# Editing a minibinder against serine acetyltransferase

The target is serine acetyltransferase from Bacteroidia.

Target sequence: MHTKEDKYIRFIRLYCKLFSWRVTKPIAKTLYWLNRLVFSCDIPCSVKIGKNLHLPHFGLGVVVHPRTIIGNNVKIYQQVTIGVRKPGISSTISIGNDVILGAGCKILGCGEMSIGNNVKVGANSVVLHSVPDNVTVTGIPAKIVEK

Starting minibinder: DEERAREALEKFFENPDDLDDDEARLVRALFEAAPGFPPVIALHMFAFFMLGDPPALIRLLRELLRAQREAEERERRRHG

Backbone model:
């Protein structure tokens, strides 16, 4: 639990923190766009990020919806999309604690959507509905795996 | 209290969530004093974090402290 975060994660926390202060929002937005341009990682300044986030490969190809809340000890592999299925519906996507989002998986919310605690989402899976705690889901569409 | 400002800014870059309220106010005030160069500040912060460039951190600290002194001088001239 007490693990020093990678420098890249601290950079992301920095621009999210600067975004929380009115006068420093332009700095935050510039840092966000530099992150997008250099690493092809789209984590908006508005995303809420818990402790000990892990982003392999500098979050290459990761896209996160602006109204996302990420819990503690989450690992988000490359090419993961946390997004929405229907434009125009106000959506909030919550990722619980101790979650692993496998490479290339798509979390596609419509309204309020939650991924529970201690969840593993298989690589390239498409999650269309909230997932309860303590399960593994895989597939297209993702289904709970018995294990 | 230049030392305290440097310590707060370094702590901010290491772990922005570890600042106490006084430290956060100090860091915020430093950025508020320099409203005219957000892209320059952002580029130096990016260089510090991504390229491992310690001289970029030193340059950022110097720029922020210089801007704070200039803002204080402008404030005195405006009210003096």

Every structure and outcome here is a computer prediction, and none comes from a lab measurement.

Round 1. The edit F31->H changes a binder residue in helix 2 that rests against the target's L18, T24 and I27. Against the starting design, our first template, predicted binding is far weaker. The variant has no reliable placement on the target, probably because histidine is too polar for this largely hydrophobic patch. F31 stays.

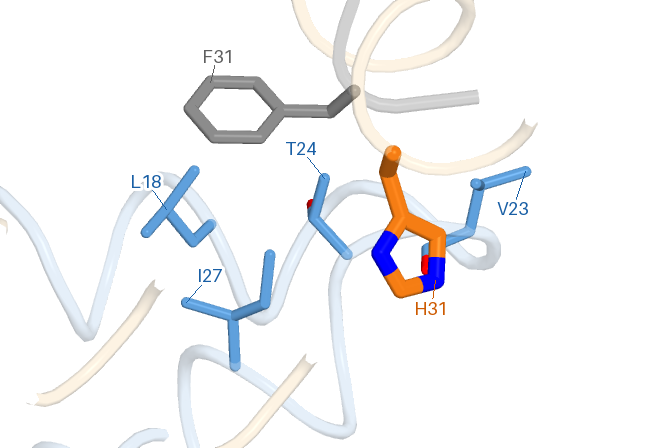
F31->H, with the old side chain in gray, the new one in orange and the target's L18, V23, T24 and I27 in blue. Here and below, any dashes link polar atoms that lie close in one sampled model; the text goes by what most predictions agree on, which may be fewer bonds.

Round 2. F12->L replaces a ring in helix 1 that touches the target's L14, K17, L18 and W21. The variant's engagement with the target is predicted to intensify. Leucine keeps the contacts with L14, L18 and W21, and binder residues E14 and L19 settle against target R10 and W21, respectively. Binder D17 loses its salt bridge to target K17, and binder F31 leaves target L18. A smaller hydrophobic side chain may let its neighbors fit more comfortably. This becomes the template.

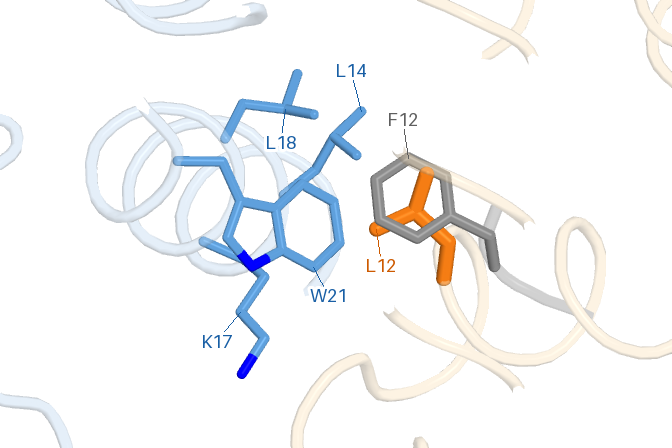
F12->L beside the target's L14, K17, L18 and W21.

Round 3. F49->E puts an acid in helix 3, where phenylalanine meets the target's R10, F11 and L14. Predicted binding worsens sharply, so the edit is dropped. Glutamate touches only F11 and forms no salt bridge with R10. The likely cost is holding a charge against a hydrophobic surface.

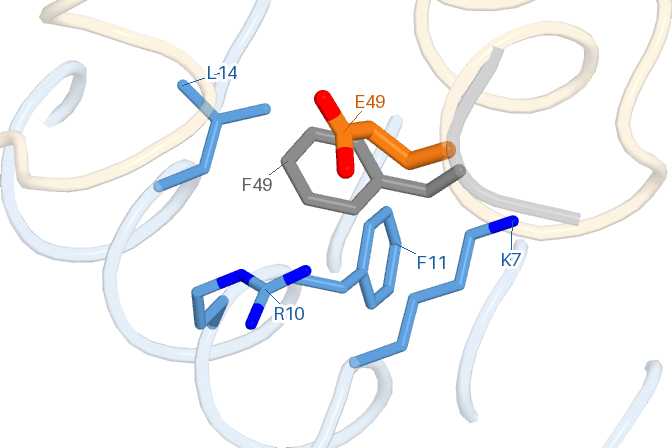
F49->E near the target's K7, R10, F11 and L14.

Round 4. R28->Q removes the charge from a helix 2 residue lying against the target's W21 and V23. Compared with the template, modelled binding is equivalent. Glutamine reaches the same residues, suggesting that this contact does not need a positive charge. The template is unchanged.

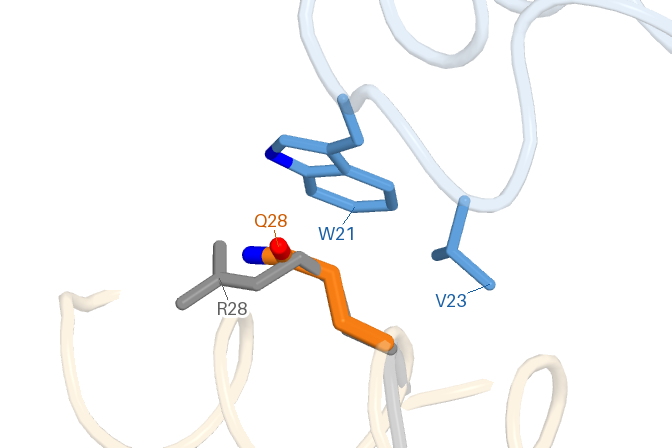
R28->Q with the target's W21 and V23.

Round 5. R28->Q + F49->A + M50->I combines that edit with two in helix 3. On the target, the arginine touches W21 and V23, the phenylalanine R10, F11 and L14, and the methionine F39. Computed engagement grows stronger, and all three edits enter the template. Glutamine keeps its partners, alanine touches only F11, and isoleucine spans F11 and F39. Since R28->Q was neutral alone, the helix 3 pair probably matters, perhaps by fitting the target's rings better, though neither edit can be credited separately.

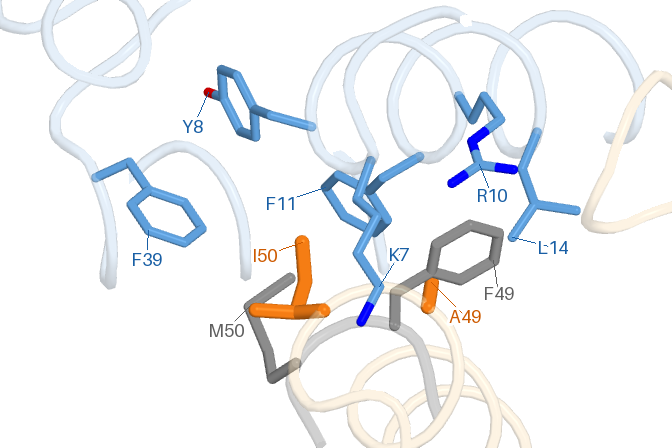
F49->A + M50->I among the target's K7, Y8, R10, F11, L14 and F39.

Round 6. V27->L + A47->Q alters a helix 2 valine that touches target W21 and a helix 3 alanine with no consistent target contact. Predicted binding improves, and both edits are carried forward. Leucine still meets W21, and glutamine finds no lasting partner. The contacts do not explain the gain or show which edit supplies it.

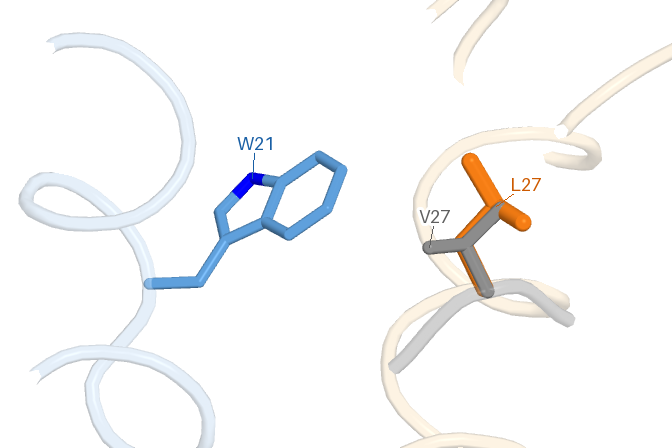
V27->L next to the target's W21.

Round 7. L12->V shortens the helix 1 leucine, which in the current template touches the target's L14, K17, L18 and W21. Next to that template, binding is expected to be much weaker. No dependable bound arrangement emerges. Valine may be too short to fill the space, and its branching near the backbone is less suited to a helix. L12 stays.

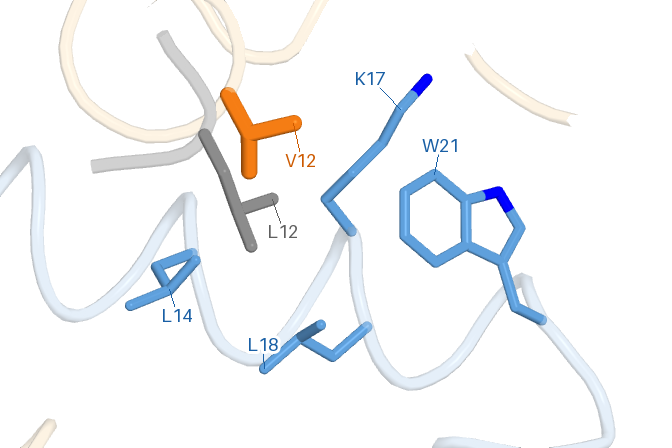
L12->V facing the target's L14, K17, L18 and W21.

Round 8. L12->W + F13->Y enlarges the same leucine and adds a hydroxyl to its neighbor, which touches target L14. Modelled engagement fades markedly, and the pair is discarded. On the target, the new tryptophan reaches L14 and L18 but misses K17 and W21, while the tyrosine meets R10 and L14. Binder P16 and A24 also lose target R13 and W21, respectively. The extra bulk may shift the binder, though either edit could be responsible.

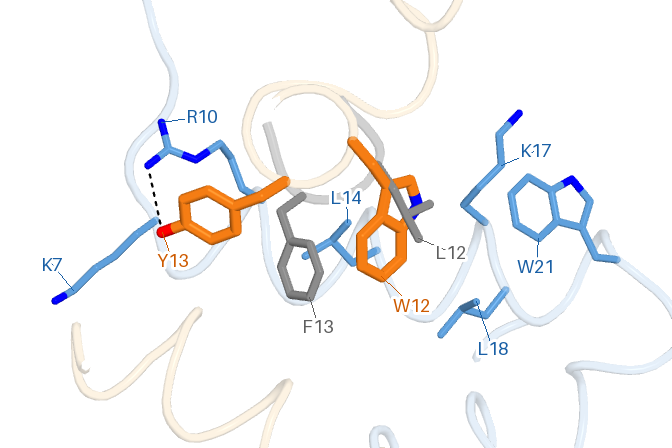
L12->W + F13->Y with the target's K7, R10, L14, K17, L18 and W21.

Round 9. A24->Y + E32->N changes helix 2 residues that touch the target's W21 and V23, respectively. Computed binding worsens greatly, so neither edit is kept. Tyrosine stays on W21, but asparagine only grazes V23. Binder Q28 also leaves V23, binder P16 leaves target R13, and binder E14 loses a salt bridge to target K4. Such scattered losses suggest that the pair disturbs how the whole binder sits.

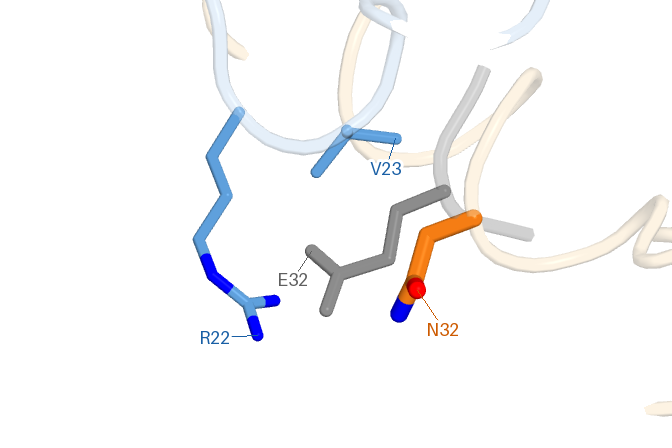
E32->N near the target's R22 and V23.

Round 10. E14->W + Q28->Y + F46->V edits all three helices. The glutamate forms salt bridges with target K4 and R10, the glutamine touches target W21 and V23, and the phenylalanine nestles among target F11, L34, V38 and F39. Relative to the template, predicted binding is far weaker, and the set is dropped. The complex is too uncertain to read new contacts from. Removing the charge and shrinking a well-surrounded ring are both plausible causes.

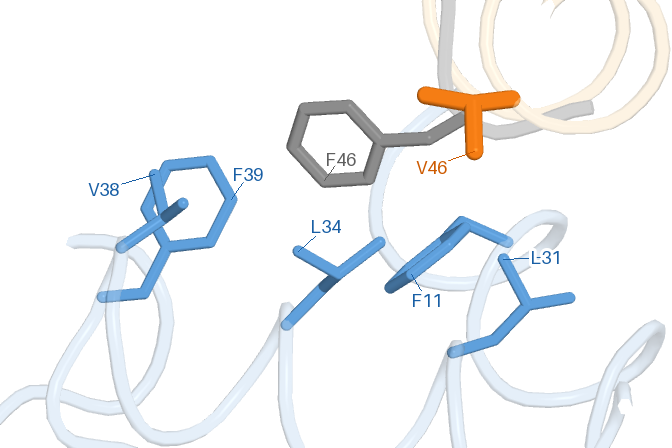
F46->V among the target's F11, L31, L34, V38 and F39.

Round 11. P38->A replaces a proline early in helix 3 that sits against target P26. Engagement is expected to remain steady. Alanine touches target P26 and I27, and binder M45 picks up target L31. A small nonpolar residue seems sufficient here, but with no clear gain the template keeps proline.

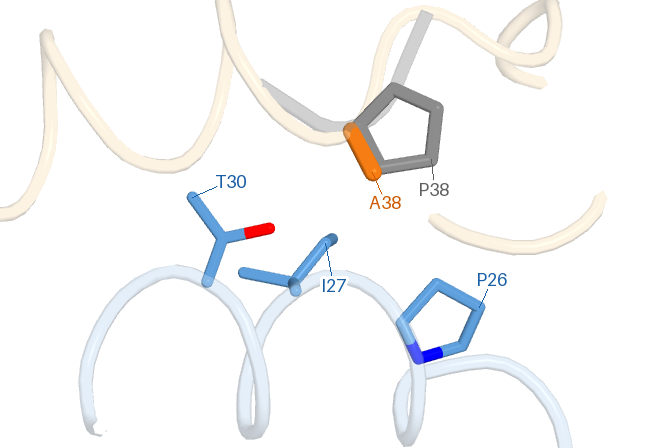
P38->A beside the target's P26, I27 and T30.

Round 12. E14->N + A42->Q neutralizes the acid paired with target K4 and R10 and lengthens a helix 3 alanine facing target T30 and L31. Modelled binding worsens substantially, and the template stands. Asparagine makes a hydrogen bond to R10 in place of the salt bridges. Glutamine meets target I27, as do binder F37 and M45, while binder F31 and I41 lose it and binder P38 leaves target P26. Crowding at position 42 may displace helix 3, but the lost charge could matter as much.

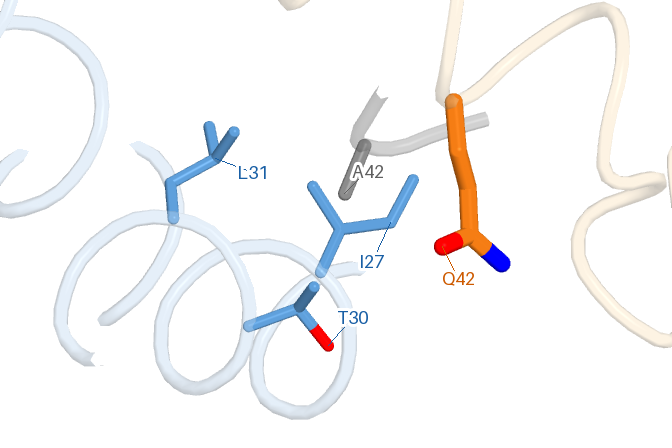
A42->Q with the target's I27, T30 and L31.

Round 13. L19->W + I41->A enlarges a loop residue on target W21 and trims a helix 3 residue on target I27. Versus the template, computed binding is much weaker, and both edits are set aside. The prediction cannot place this variant with confidence. Tryptophan might crowd W21, alanine might leave a gap over I27, or both.

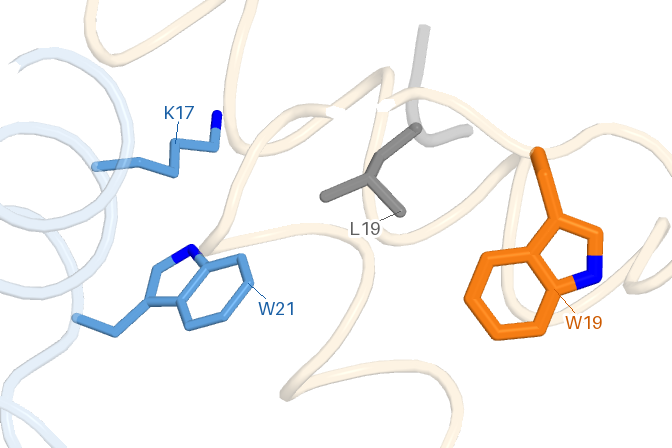
L19->W, overlaid on the template's pose, near the target's K17 and W21.

Round 14. L12->M + Q28->F + E32->W changes the leucine on target L14, K17, L18 and W21, the glutamine on target W21 and V23, and the glutamate on target V23. Predicted engagement falls steeply, leaving the template as it is. There is no trustworthy pose to explain why. Two new rings on helix 2 may be too bulky around V23, although the flexible methionine could also contribute.

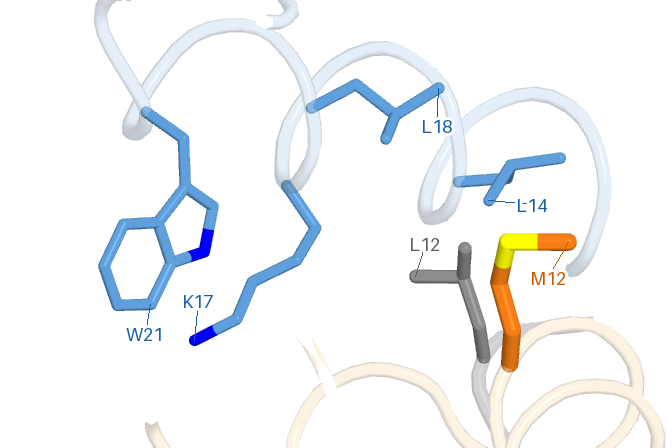
L12->M beside the target's L14, K17, L18 and W21.

Round 15. P16->R + L27->A + F46->Y alters the loop proline on target R13 and K17, the leucine on target W21, and the ring among target F11, L34, V38 and F39. Binding is predicted to worsen severely, and nothing is retained. The binder's position is unresolved. Each edit has a possible cost: arginine faces like charges, alanine offers less hydrophobic surface, and tyrosine brings a hydroxyl into an oily site.

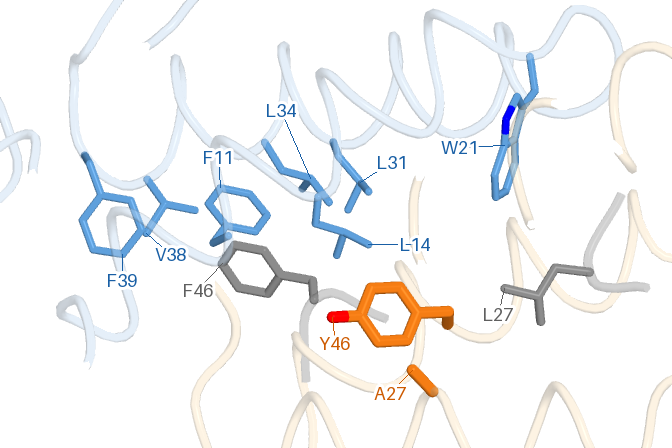
F46->Y + L27->A, overlaid on the template's pose, with the target's F11, L14, W21, L31, L34, V38 and F39.

Round 16. F13->Y + P16->W + P39->E changes the ring on target L14, the proline on target R13 and K17, and a helix 3 proline that brushes target T30. Set against the template, modelled binding is far weaker, so the edits are dropped. Tyrosine only skims target K7 and R10, tryptophan keeps just K17, and glutamate still hardly reaches T30. Binder E14 loses its salt bridges and binder L12 leaves target W21, which suggests that helix 1 is unseated.

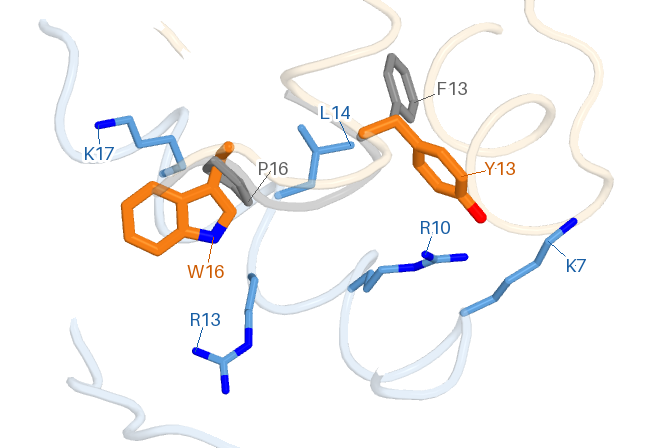
P16->W + F13->Y near the target's K7, R10, R13, L14 and K17.

Round 17. F13->L swaps the helix 1 ring on target L14 for an aliphatic side chain. Computed engagement stays about level, and the template keeps F13. Leucine preserves the contact, so a ring appears unnecessary. Other changes may cancel out: binder M45 gains target I27 and L31, binder A49 loses target F11, and binder E14 trades its salt bridges for a backbone hydrogen bond to target R10.

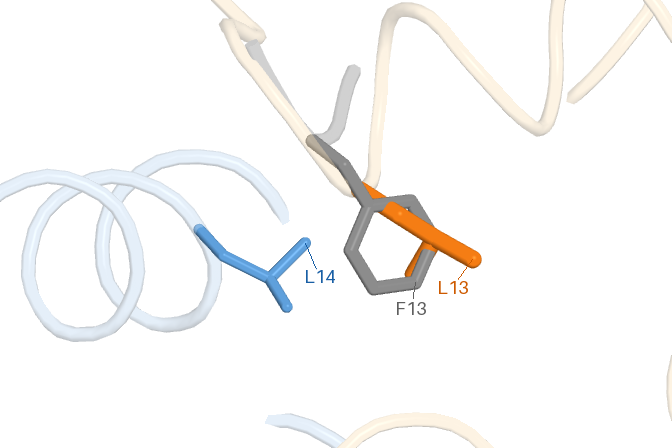
F13->L against the target's L14.

Round 18. P39->F puts a large ring where the helix 3 proline lightly touches target T30. Predicted binding holds. Phenylalanine makes the same glancing contact, while binder M45 exchanges target L14 for L31. Position 39 probably lies too near the rim for extra surface to help, and the edit is not adopted.

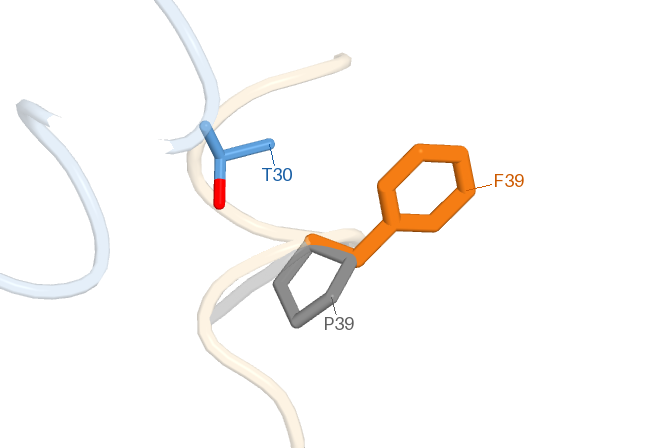
P39->F near the target's T30.

Round 19. F13->Y + L19->A + Q28->R edits the ring on target L14, the loop leucine on target W21, and the glutamine on target W21 and V23. Compared with the template, expected binding is much weaker, and the set is discarded. No convincing pose appears. Arginine and glutamine were interchangeable in round 4, so the added hydroxyl and the shortened loop side chain are the likelier causes.

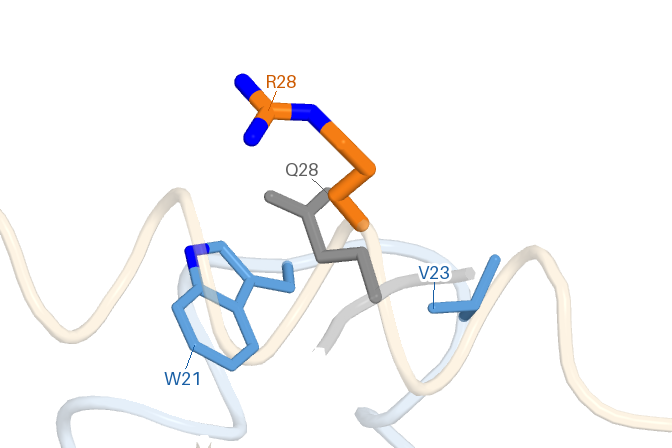
Q28->R, overlaid on the template's pose, beside the target's W21 and V23.

The best design is the template from round 6, carrying F12->L + V27->L + R28->Q + A47->Q + F49->A + M50->I. Its interface is modelled with confidence, and its predicted binding is far better than that of the starting design.

Final sequence: DEERAREALEKLFENPDDLDDDEARLLQALFEAAPGFPPVIALHMFQFAILGDPPALIRLLRELLRAQREAEERERRRHG

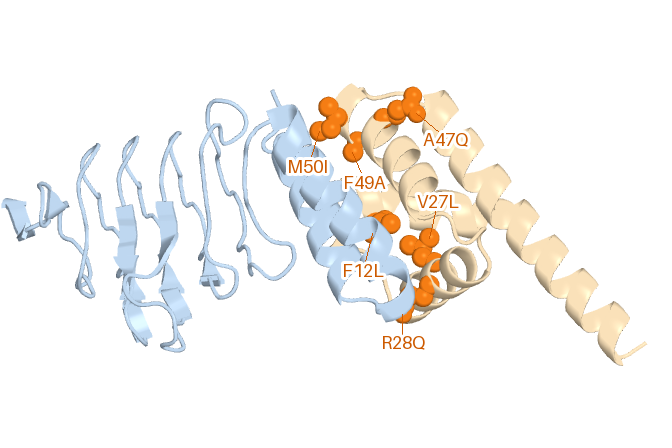
The final complex, with the target in pale blue, the binder in pale orange and the side chains that differ from the start as orange spheres.

So what does this target want? The predictions favor a hydrophobic binder face with carefully sized side chains. At binder position 12, facing target L14, K17, L18 and W21, leucine does better than phenylalanine and far better than valine. Binder L19, A24, L27 and Q28 surround target W21, while binder F31 and I41 cover target I27. Along helix 3, the favored design has a small A42 against target T30 and L31, M45 against target L14 and L18, and F46 among target F11, L34, V38 and F39, with the binder's A49 and I50 alongside. At the edge, the binder's acidic E14 pairs with target K4 and R10, although round 17 suggests that those salt bridges can be traded for other contacts.

The predictions tolerate leucine at binder position 13, arginine or glutamine at 28, alanine at 38 and phenylalanine at 39. They argue most directly against histidine at 31, glutamate at 49 and valine at 12. Tyrosine at 13, rings at 28 and replacements for E14, P16, L19 or F46 also fare poorly, but only appear in combinations, so those warnings are less certain. Overall, the predictions favor keeping polar groups off the hydrophobic patches and choosing fit over sheer bulk.